Recognition of a DUF309 protein by an antibody Fv

The site on this DUF309 domain-containing protein from Nautiliaceae posed a mixed chemical problem. Its carboxylates, which are costly to remove from water, lay beside aromatic and aliphatic side chains that favor burial, and an antibody had to accommodate both. All structures and effects on binding described here were computational judgments from a predictive model, not measurements.

Target sequence: MNEFEKYKQYIINGQYFEAHEVLEEVWQELRKTDDEIQWAYKGLINAAVAMELKKRKRKEEVYKMVWGNFEKYRKFYELSEEIKKTAEFAEKYKPF

Starting Fv: VH: EVQLVESGGGLVQPGGSLRLSCVASGFRFRYGQMNWVRQAPGKGLEWLSYINSDGNKIYYADSVKGRFTISRDNAKNSMYLQMNSLRAEDTAVYYCVRRRLVPVGDDPYYLLKSWGQGTLVTVSS VL: DIVMTQSPLSLPVTPGEPASISCRSSQSVIKNGYNQLDWYLQKPGQSPQLLIYLASTRASGVPDRFSGSGSGTDFTLKISRVEAEDVGVYYCMQNYGNPTFGQGTRLEIK

Predicted complex (target, then binder):
Amino acid sequence: MNEFEKYKQYIINGQYFEAHEVLEEVWQELRKTDDEIQWAYKGLINAAVAMELKKRKRKEEVYKMVWGNFEKYRKFYELSEEIKKTAEFAEKYKPF
Amino acid sequence: EVQLVESGGGLVQPGGSLRLSCVASGFRFRYGQMNWVRQAPGKGLEWLSYINSDGNKIYYADSVKGRFTISRDNAKNSMYLQMNSLRAEDTAVYYCVRRRLVPVGDDPYYLLKSWGQGTLVTVSS
Amino acid sequence: DIVMTQSPLSLPVTPGEPASISCRSSQSVIKNGYNQLDWYLQKPGQSPQLLIYLASTRASGVPDRFSGSGSGTDFTLKISRVEAEDVGVYYCMQNYGNPTFGQGTRLEIK
């Protein structure tokens, strides 16, 4: 099961912190490079963080701002069909 | 640093076949969008083919349709060009090229950004 | 196919002087308000490298002496002061459809 399948499964289970972690591990290596796919990972990570912030009952303005970063990187989800579908999945869990 | 290394070039007779390989590093190849471009000796550049990251969107230049087949193996970080029914005019240096997305306003724009060093194919009797 | 036509095909230049290369497309290359026109330099013995994209945007690491202009069907690459390292063949490319390149302009120091 690859990192995007794990991410989706963690989100289904309400384990949003774990969802961000699984992509964060890959993103940490990607950010050392010039690969633009890093921004797709960053966007999906921020979606999970926004979900977790709502779960932890943080202020709506905070997790709306973090969700804004998911939206900021939307163009990069077109880099693969797998990532595009993962972003569409995450959209269903928008925390407001 | 993106690196693209082509191989498989050589001398072949007209009507023959060759398979070119491109091994990639420095980026997540499985999400890379890849192209072949060639340059005949002393001539200009000619785009030949494109393959998306999933391998399910493929385009060819008219000059090579039906004779050349692009493919990829994401597990091996590799792209291939199967060249059949070769002709003298196919003599060229063949480049592996990675496409890079840059955002432009609300739209993506795709650059032919990273180029390999090329592999020479000579089609001669 | 969109035909790209460059002039001149050969461009001898004295170091320190400006250079200008023209590129014309057989049809407009504007898509979504942007000119789908890129410029490449191939230095002797090297692979092509991107100089300018979207007619006028310099790629990362390209010196300020390179500039691009034009719209629709007529485009120009300018070098304000040619240096010895600028020697090579310059290509325009349309990115509106499947890419096609101009014939190339060979820039040489005279």

Residues are numbered sequentially along each chain, not by an antibody scheme. At the outset, heavy-chain R28, R30, R98 and R100 paired with target acids, while heavy-chain Y31, L101 and P103 covered nonpolar surface. No light-chain residue figured in the interface. Each candidate was built on and compared with the baseline, the best design up to that point.

The first candidate carried heavy-chain Y31F and K113R, and its predicted engagement of the target intensified. In CDR-H1, Y31 had rested against target F4, I37, S80 and I83 and hydrogen-bonded to E82. Phenylalanine gave up that bond, kept the packing and also reached target Y41, while heavy-chain R28 lost its links to target E3 and Y41. Heavy-chain position 113 made no lasting contact in either form, so a better nonpolar fit at 31 was the likelier, though unproven, cause. Both mutations entered the baseline.

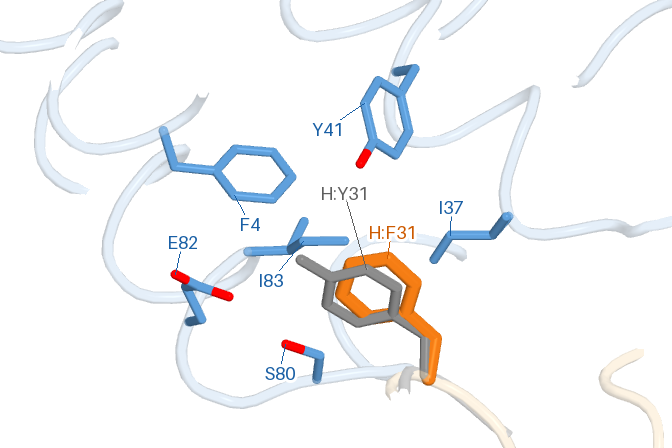
Heavy-chain Y31F beside target F4, I37, Y41, S80, E82 and I83, with the old side chain gray, the new one orange and the target blue. In every panel, a dashed line is a polar contact in that particular model; only those that persist from model to model count as bonds in the text.

For heavy-chain F31Y, L101V and P103K, the model expected binding to fall steeply. In CDR-H3, L101 had lain against target K75, F76 and L79, and P103 against F76. The candidate could not be placed reliably, so its contacts were unknown. Since the starting design had accommodated tyrosine at 31, suspicion fell on the shorter valine and the replacement of a rigid proline.

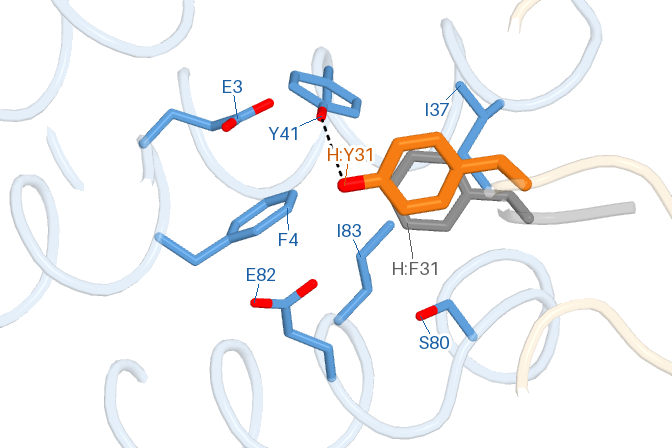
Heavy-chain F31Y among target F4, I37, Y41, E82 and I83.

Given heavy-chain R100Q and P103K, computed binding dropped sharply, and no dependable complex emerged. R100 had formed salt bridges with target D34 and E36, which neutral glutamine cannot do, while lysine in place of proline may have loosened the loop beside target F76. The two effects could not be separated.

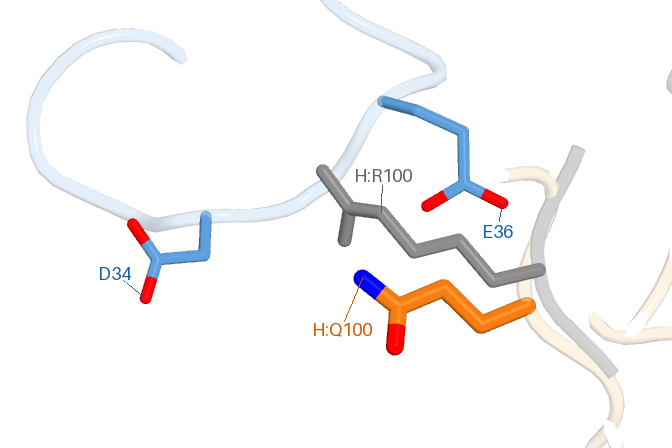
Heavy-chain R100Q with target D34 and E36.

The predicted outcome of heavy-chain R30G and P103K was a large loss of binding, again with the geometry unresolved. Glycine removed the CDR-H1 side chain that had paired with target E3, and both mutations could have added backbone flexibility, which makes ordering a loop more costly.

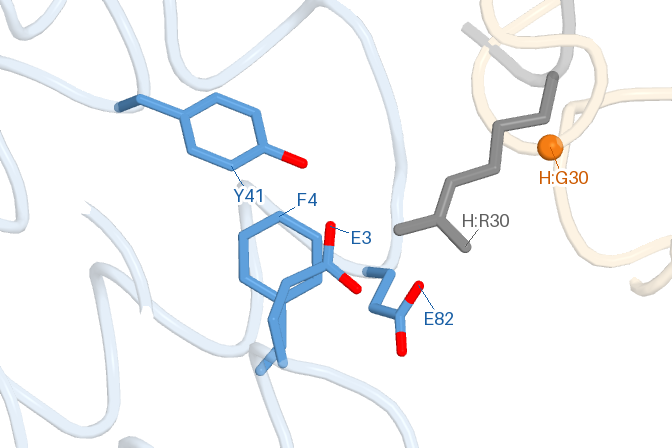
Heavy-chain R30G near target E3, F4, Y41 and E82.

Heavy-chain R100E, D106T and Y110N seemed to diminish modelled affinity greatly. D106 had only grazed target K75, and Y110 target E78 and L79. No trustworthy structure resulted, but repulsion was a plausible cause, since glutamate replaced the cation facing target D34 and E36.

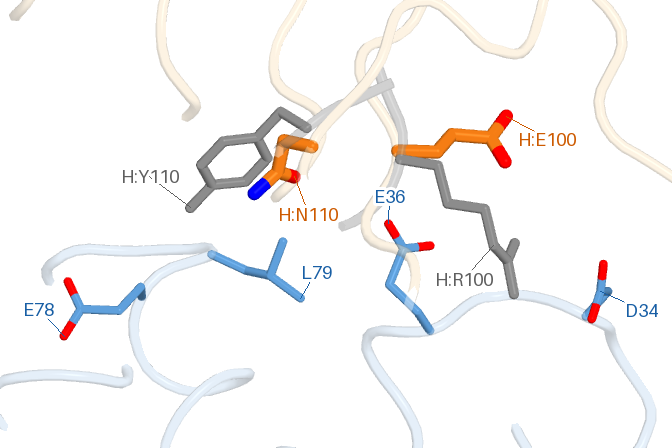
Heavy-chain R100E and Y110N, laid onto the baseline pose, with target D34, E36, E78 and L79.

With heavy-chain R99M and G105A, predicted engagement waned severely, leaving the binding mode uncertain. R99 had merely brushed target E36, whereas the G105 backbone had hydrogen-bonded to target K75. Alanine may have disfavored a turn open to glycine, although losing a positive charge near this acidic surface could also have mattered.

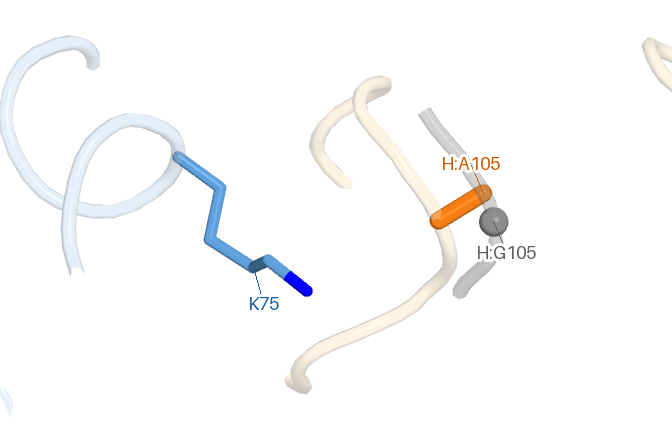
Heavy-chain G105A beside target K75.

For heavy-chain F31N, R100N and D107Y, the model expected a steep fall in binding and found no convincing arrangement. Small neutral amides replaced both the ring lying against target F4, I37 and I83 and the charge paired with target D34 and E36. These losses probably outweighed the change at heavy-chain D107, which had scarcely reached target K75.

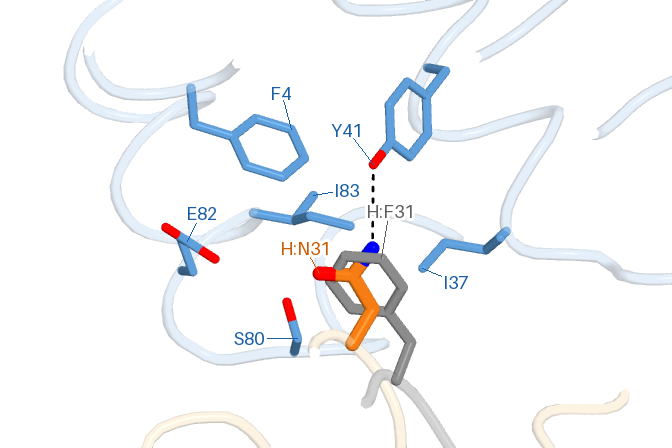
Heavy-chain F31N with target F4, I37, Y41, S80, E82 and I83.

Given heavy-chain R28H, R99N and V104P, computed binding dropped. Histidine kept the contact with target L30 and the backbone bond to D35, and added packing on I37. The faint contacts of heavy-chain 99 and 104 with target E36 and K75 disappeared, however, and heavy-chain R98, P103 and G105 let go of target E36, F76 and K75, respectively. The pattern suggested a disturbed CDR-H3.

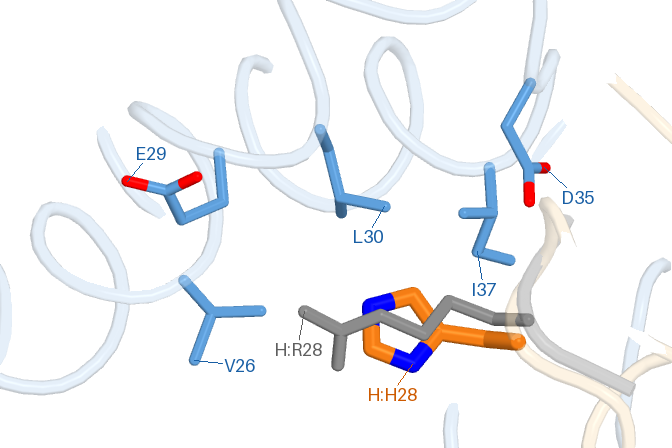
Heavy-chain R28H near target V26, E29, L30, D35 and I37.

The modelled outcome of heavy-chain F31L, Q33I and R99T was a large loss of binding, with no reliable structure to inspect. Q33 had only skimmed target E78 and L79, and R99 target E36. Leucine, though hydrophobic, may have covered the patch around target F4 and I37 less well than a flat ring, but any of the mutations could have contributed.

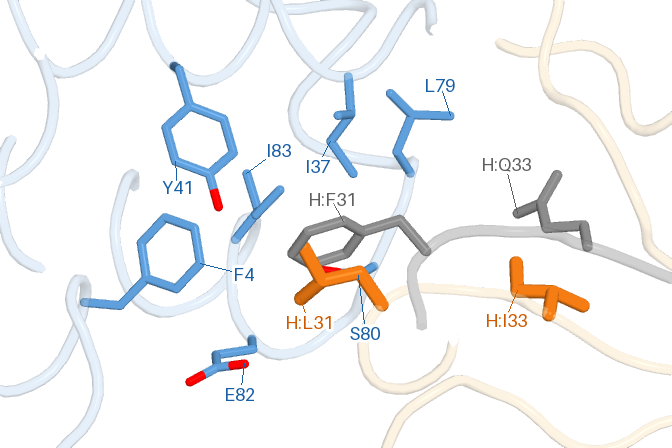
Heavy-chain F31L and Q33I with target F4, I37, Y41, L79 and I83.

Heavy-chain R100Q, P103K and P108T seemed to enhance predicted affinity greatly. Q100 lost the salt bridges but still bonded to the backbone of target D34 and lay against E36, and heavy-chain K103 stayed on target F76. Where heavy-chain P108 had made no stable contact, threonine settled against target K75 and F76, although the bond from heavy-chain G105 to K75 was lost. The first two mutations alone had fared very badly on this same baseline, so P108T made the difference in their company, perhaps by freeing the loop to lie against the helix. All three were carried forward.

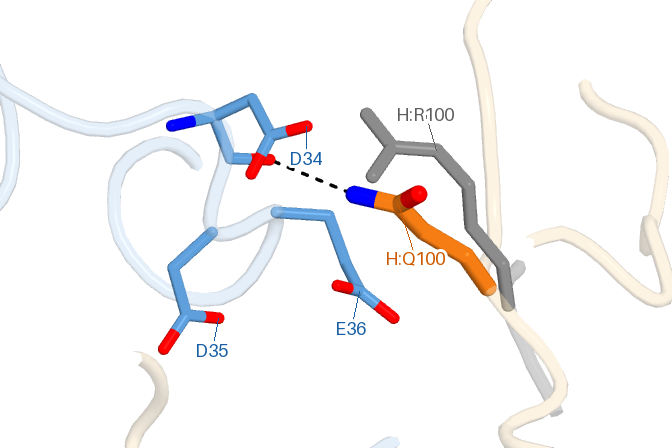
Heavy-chain R100Q beside target D34, D35 and E36.

Predicted engagement by the heavy-chain T108S and Y110E candidate waned sharply. Serine, lacking threonine's methyl group, kept target K75 but lost F76, and a new contact between heavy-chain L101 and target E36 did not compensate. Heavy-chain position 110 had no steady partner before or after, which pointed to the methyl without excluding an effect of the added charge.

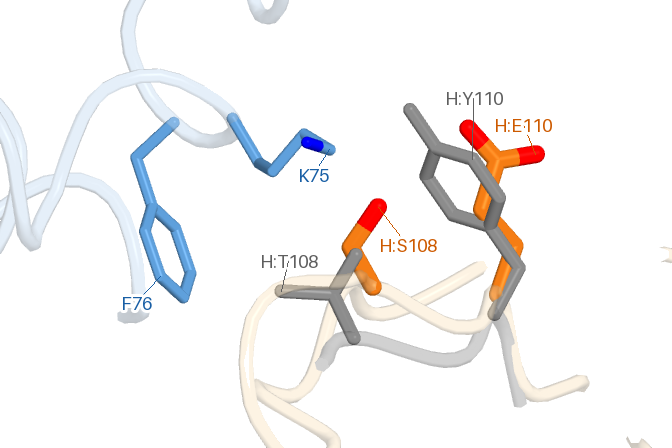
Heavy-chain T108S and Y110E with target K75 and F76.

For heavy-chain Q33R, G105P and Y110D, the model expected binding to rise. Q33 had hardly met target L79, whereas arginine packed against it and formed a salt bridge with target E36, suiting both its long aliphatic stem and its charged tip. Heavy-chain 105 and 110 remained without lasting contacts, yet heavy-chain D107 gained a salt bridge with target K75, and heavy-chain L101 gained packing on target E36. A shift in CDR-H3 may therefore have shared the credit. This candidate became the baseline.

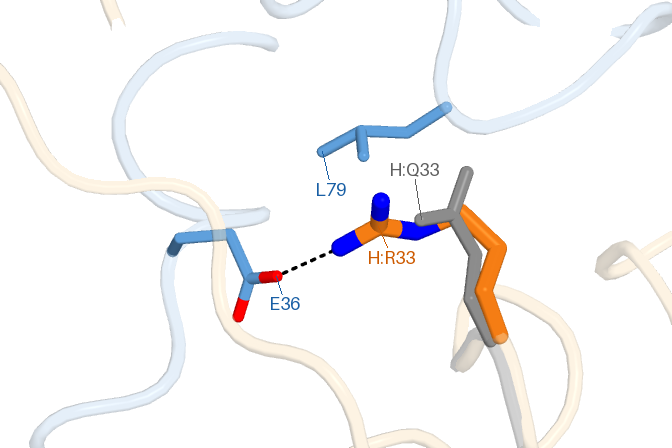
Heavy-chain Q33R with target E36 and L79.

Given heavy-chain F31N, L101V and K103Y, computed binding dropped steeply, and the Fv's placement became doubtful. Asparagine and valine presumably withdrew nonpolar surface from the patches around target I37 and L79. Tyrosine replaced a lysine that by then lay against target W39 and F76, with unknown effect.

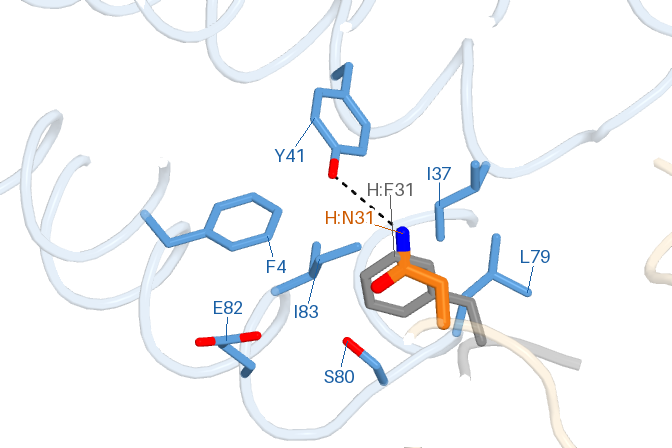
Heavy-chain F31N among target F4, I37, Y41, L79 and I83.

The predicted outcome of heavy-chain R28M, R30Y and L101F was a large loss of binding, without a credible complex. R28 had packed against target L30 and I37, and R30 had paired with target E3. Removing both cations may have weakened attraction to the acidic site, and phenylalanine may have crowded target F76 and L79.

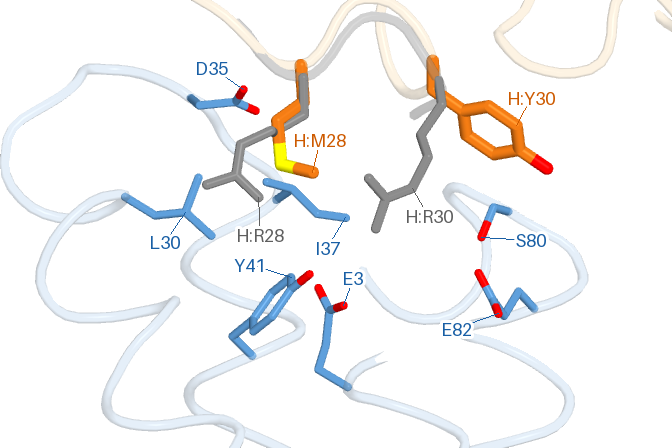
Heavy-chain R28M and R30Y near target E3, L30, D35, I37 and E82.

Heavy-chain S53N, D54E and L101I seemed to diminish modelled affinity greatly. In CDR-H2, asparagine traded a hydrogen bond to the backbone of target L79 for packing on S80, while glutamate preserved the contacts with target E81. Isoleucine, branched nearer the backbone than leucine, no longer reached target F76. Heavy-chain R33 and K103 also lost target L79 and W39, respectively. New salt bridges from heavy-chain R28 and R30 to target E3 and E82 apparently could not repay the poorer fit.

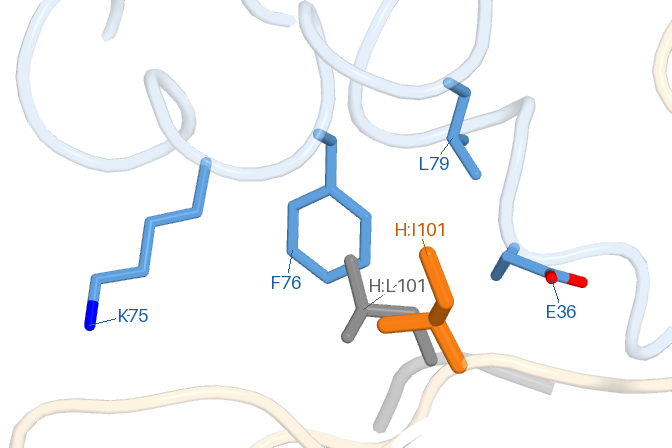
Heavy-chain L101I with target E36, K75, F76 and L79.

The best design overall carried heavy-chain Y31F, Q33R, R100Q, P103K, G105P, P108T, Y110D and K113R. It was predicted to bind far better than the starting Fv, through a confidently modelled interface.

Final Fv: VH: EVQLVESGGGLVQPGGSLRLSCVASGFRFRFGRMNWVRQAPGKGLEWLSYINSDGNKIYYADSVKGRFTISRDNAKNSMYLQMNSLRAEDTAVYYCVRRQLVKVPDDTYDLLRSWGQGTLVTVSS VL: DIVMTQSPLSLPVTPGEPASISCRSSQSVIKNGYNQLDWYLQKPGQSPQLLIYLASTRASGVPDRFSGSGSGTDFTLKISRVEAEDVGVYYCMQNYGNPTFGQGTRLEIK

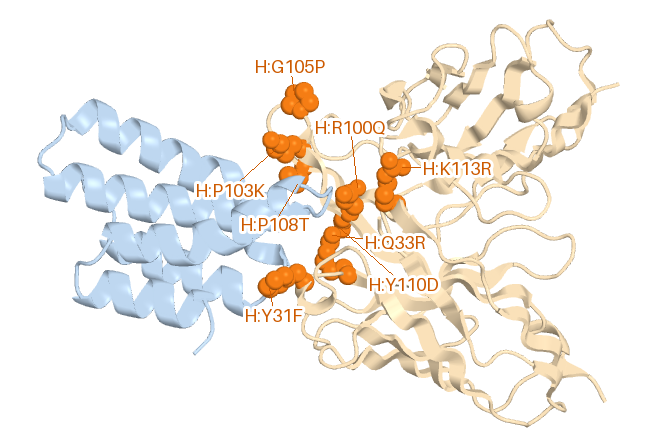
The whole final complex, with the target pale blue, the Fv pale orange and the side chains that differ from the start as orange spheres.

The predictions favored close nonpolar packing bordered by polar partners. In the heavy chain, this meant phenylalanine at 31 against target F4, I37 and I83, leucine at 101 against target F76 and L79, and threonine at 108 against target K75 and F76, accompanied by heavy-chain Q100 and K103. Around them, heavy-chain arginines at 30, 33 and 98 met target E3, D35 and E36, heavy-chain D107 met target K75, and heavy-chain S53 bonded to the target backbone. Disfavored candidates had a nonaromatic residue at heavy-chain 31, a differently shaped hydrophobe at 101, an acid at 100, serine at 108, or lysine at 103 with proline still at 108. Because those mutations came with others, each was grounds for caution rather than an independent rule.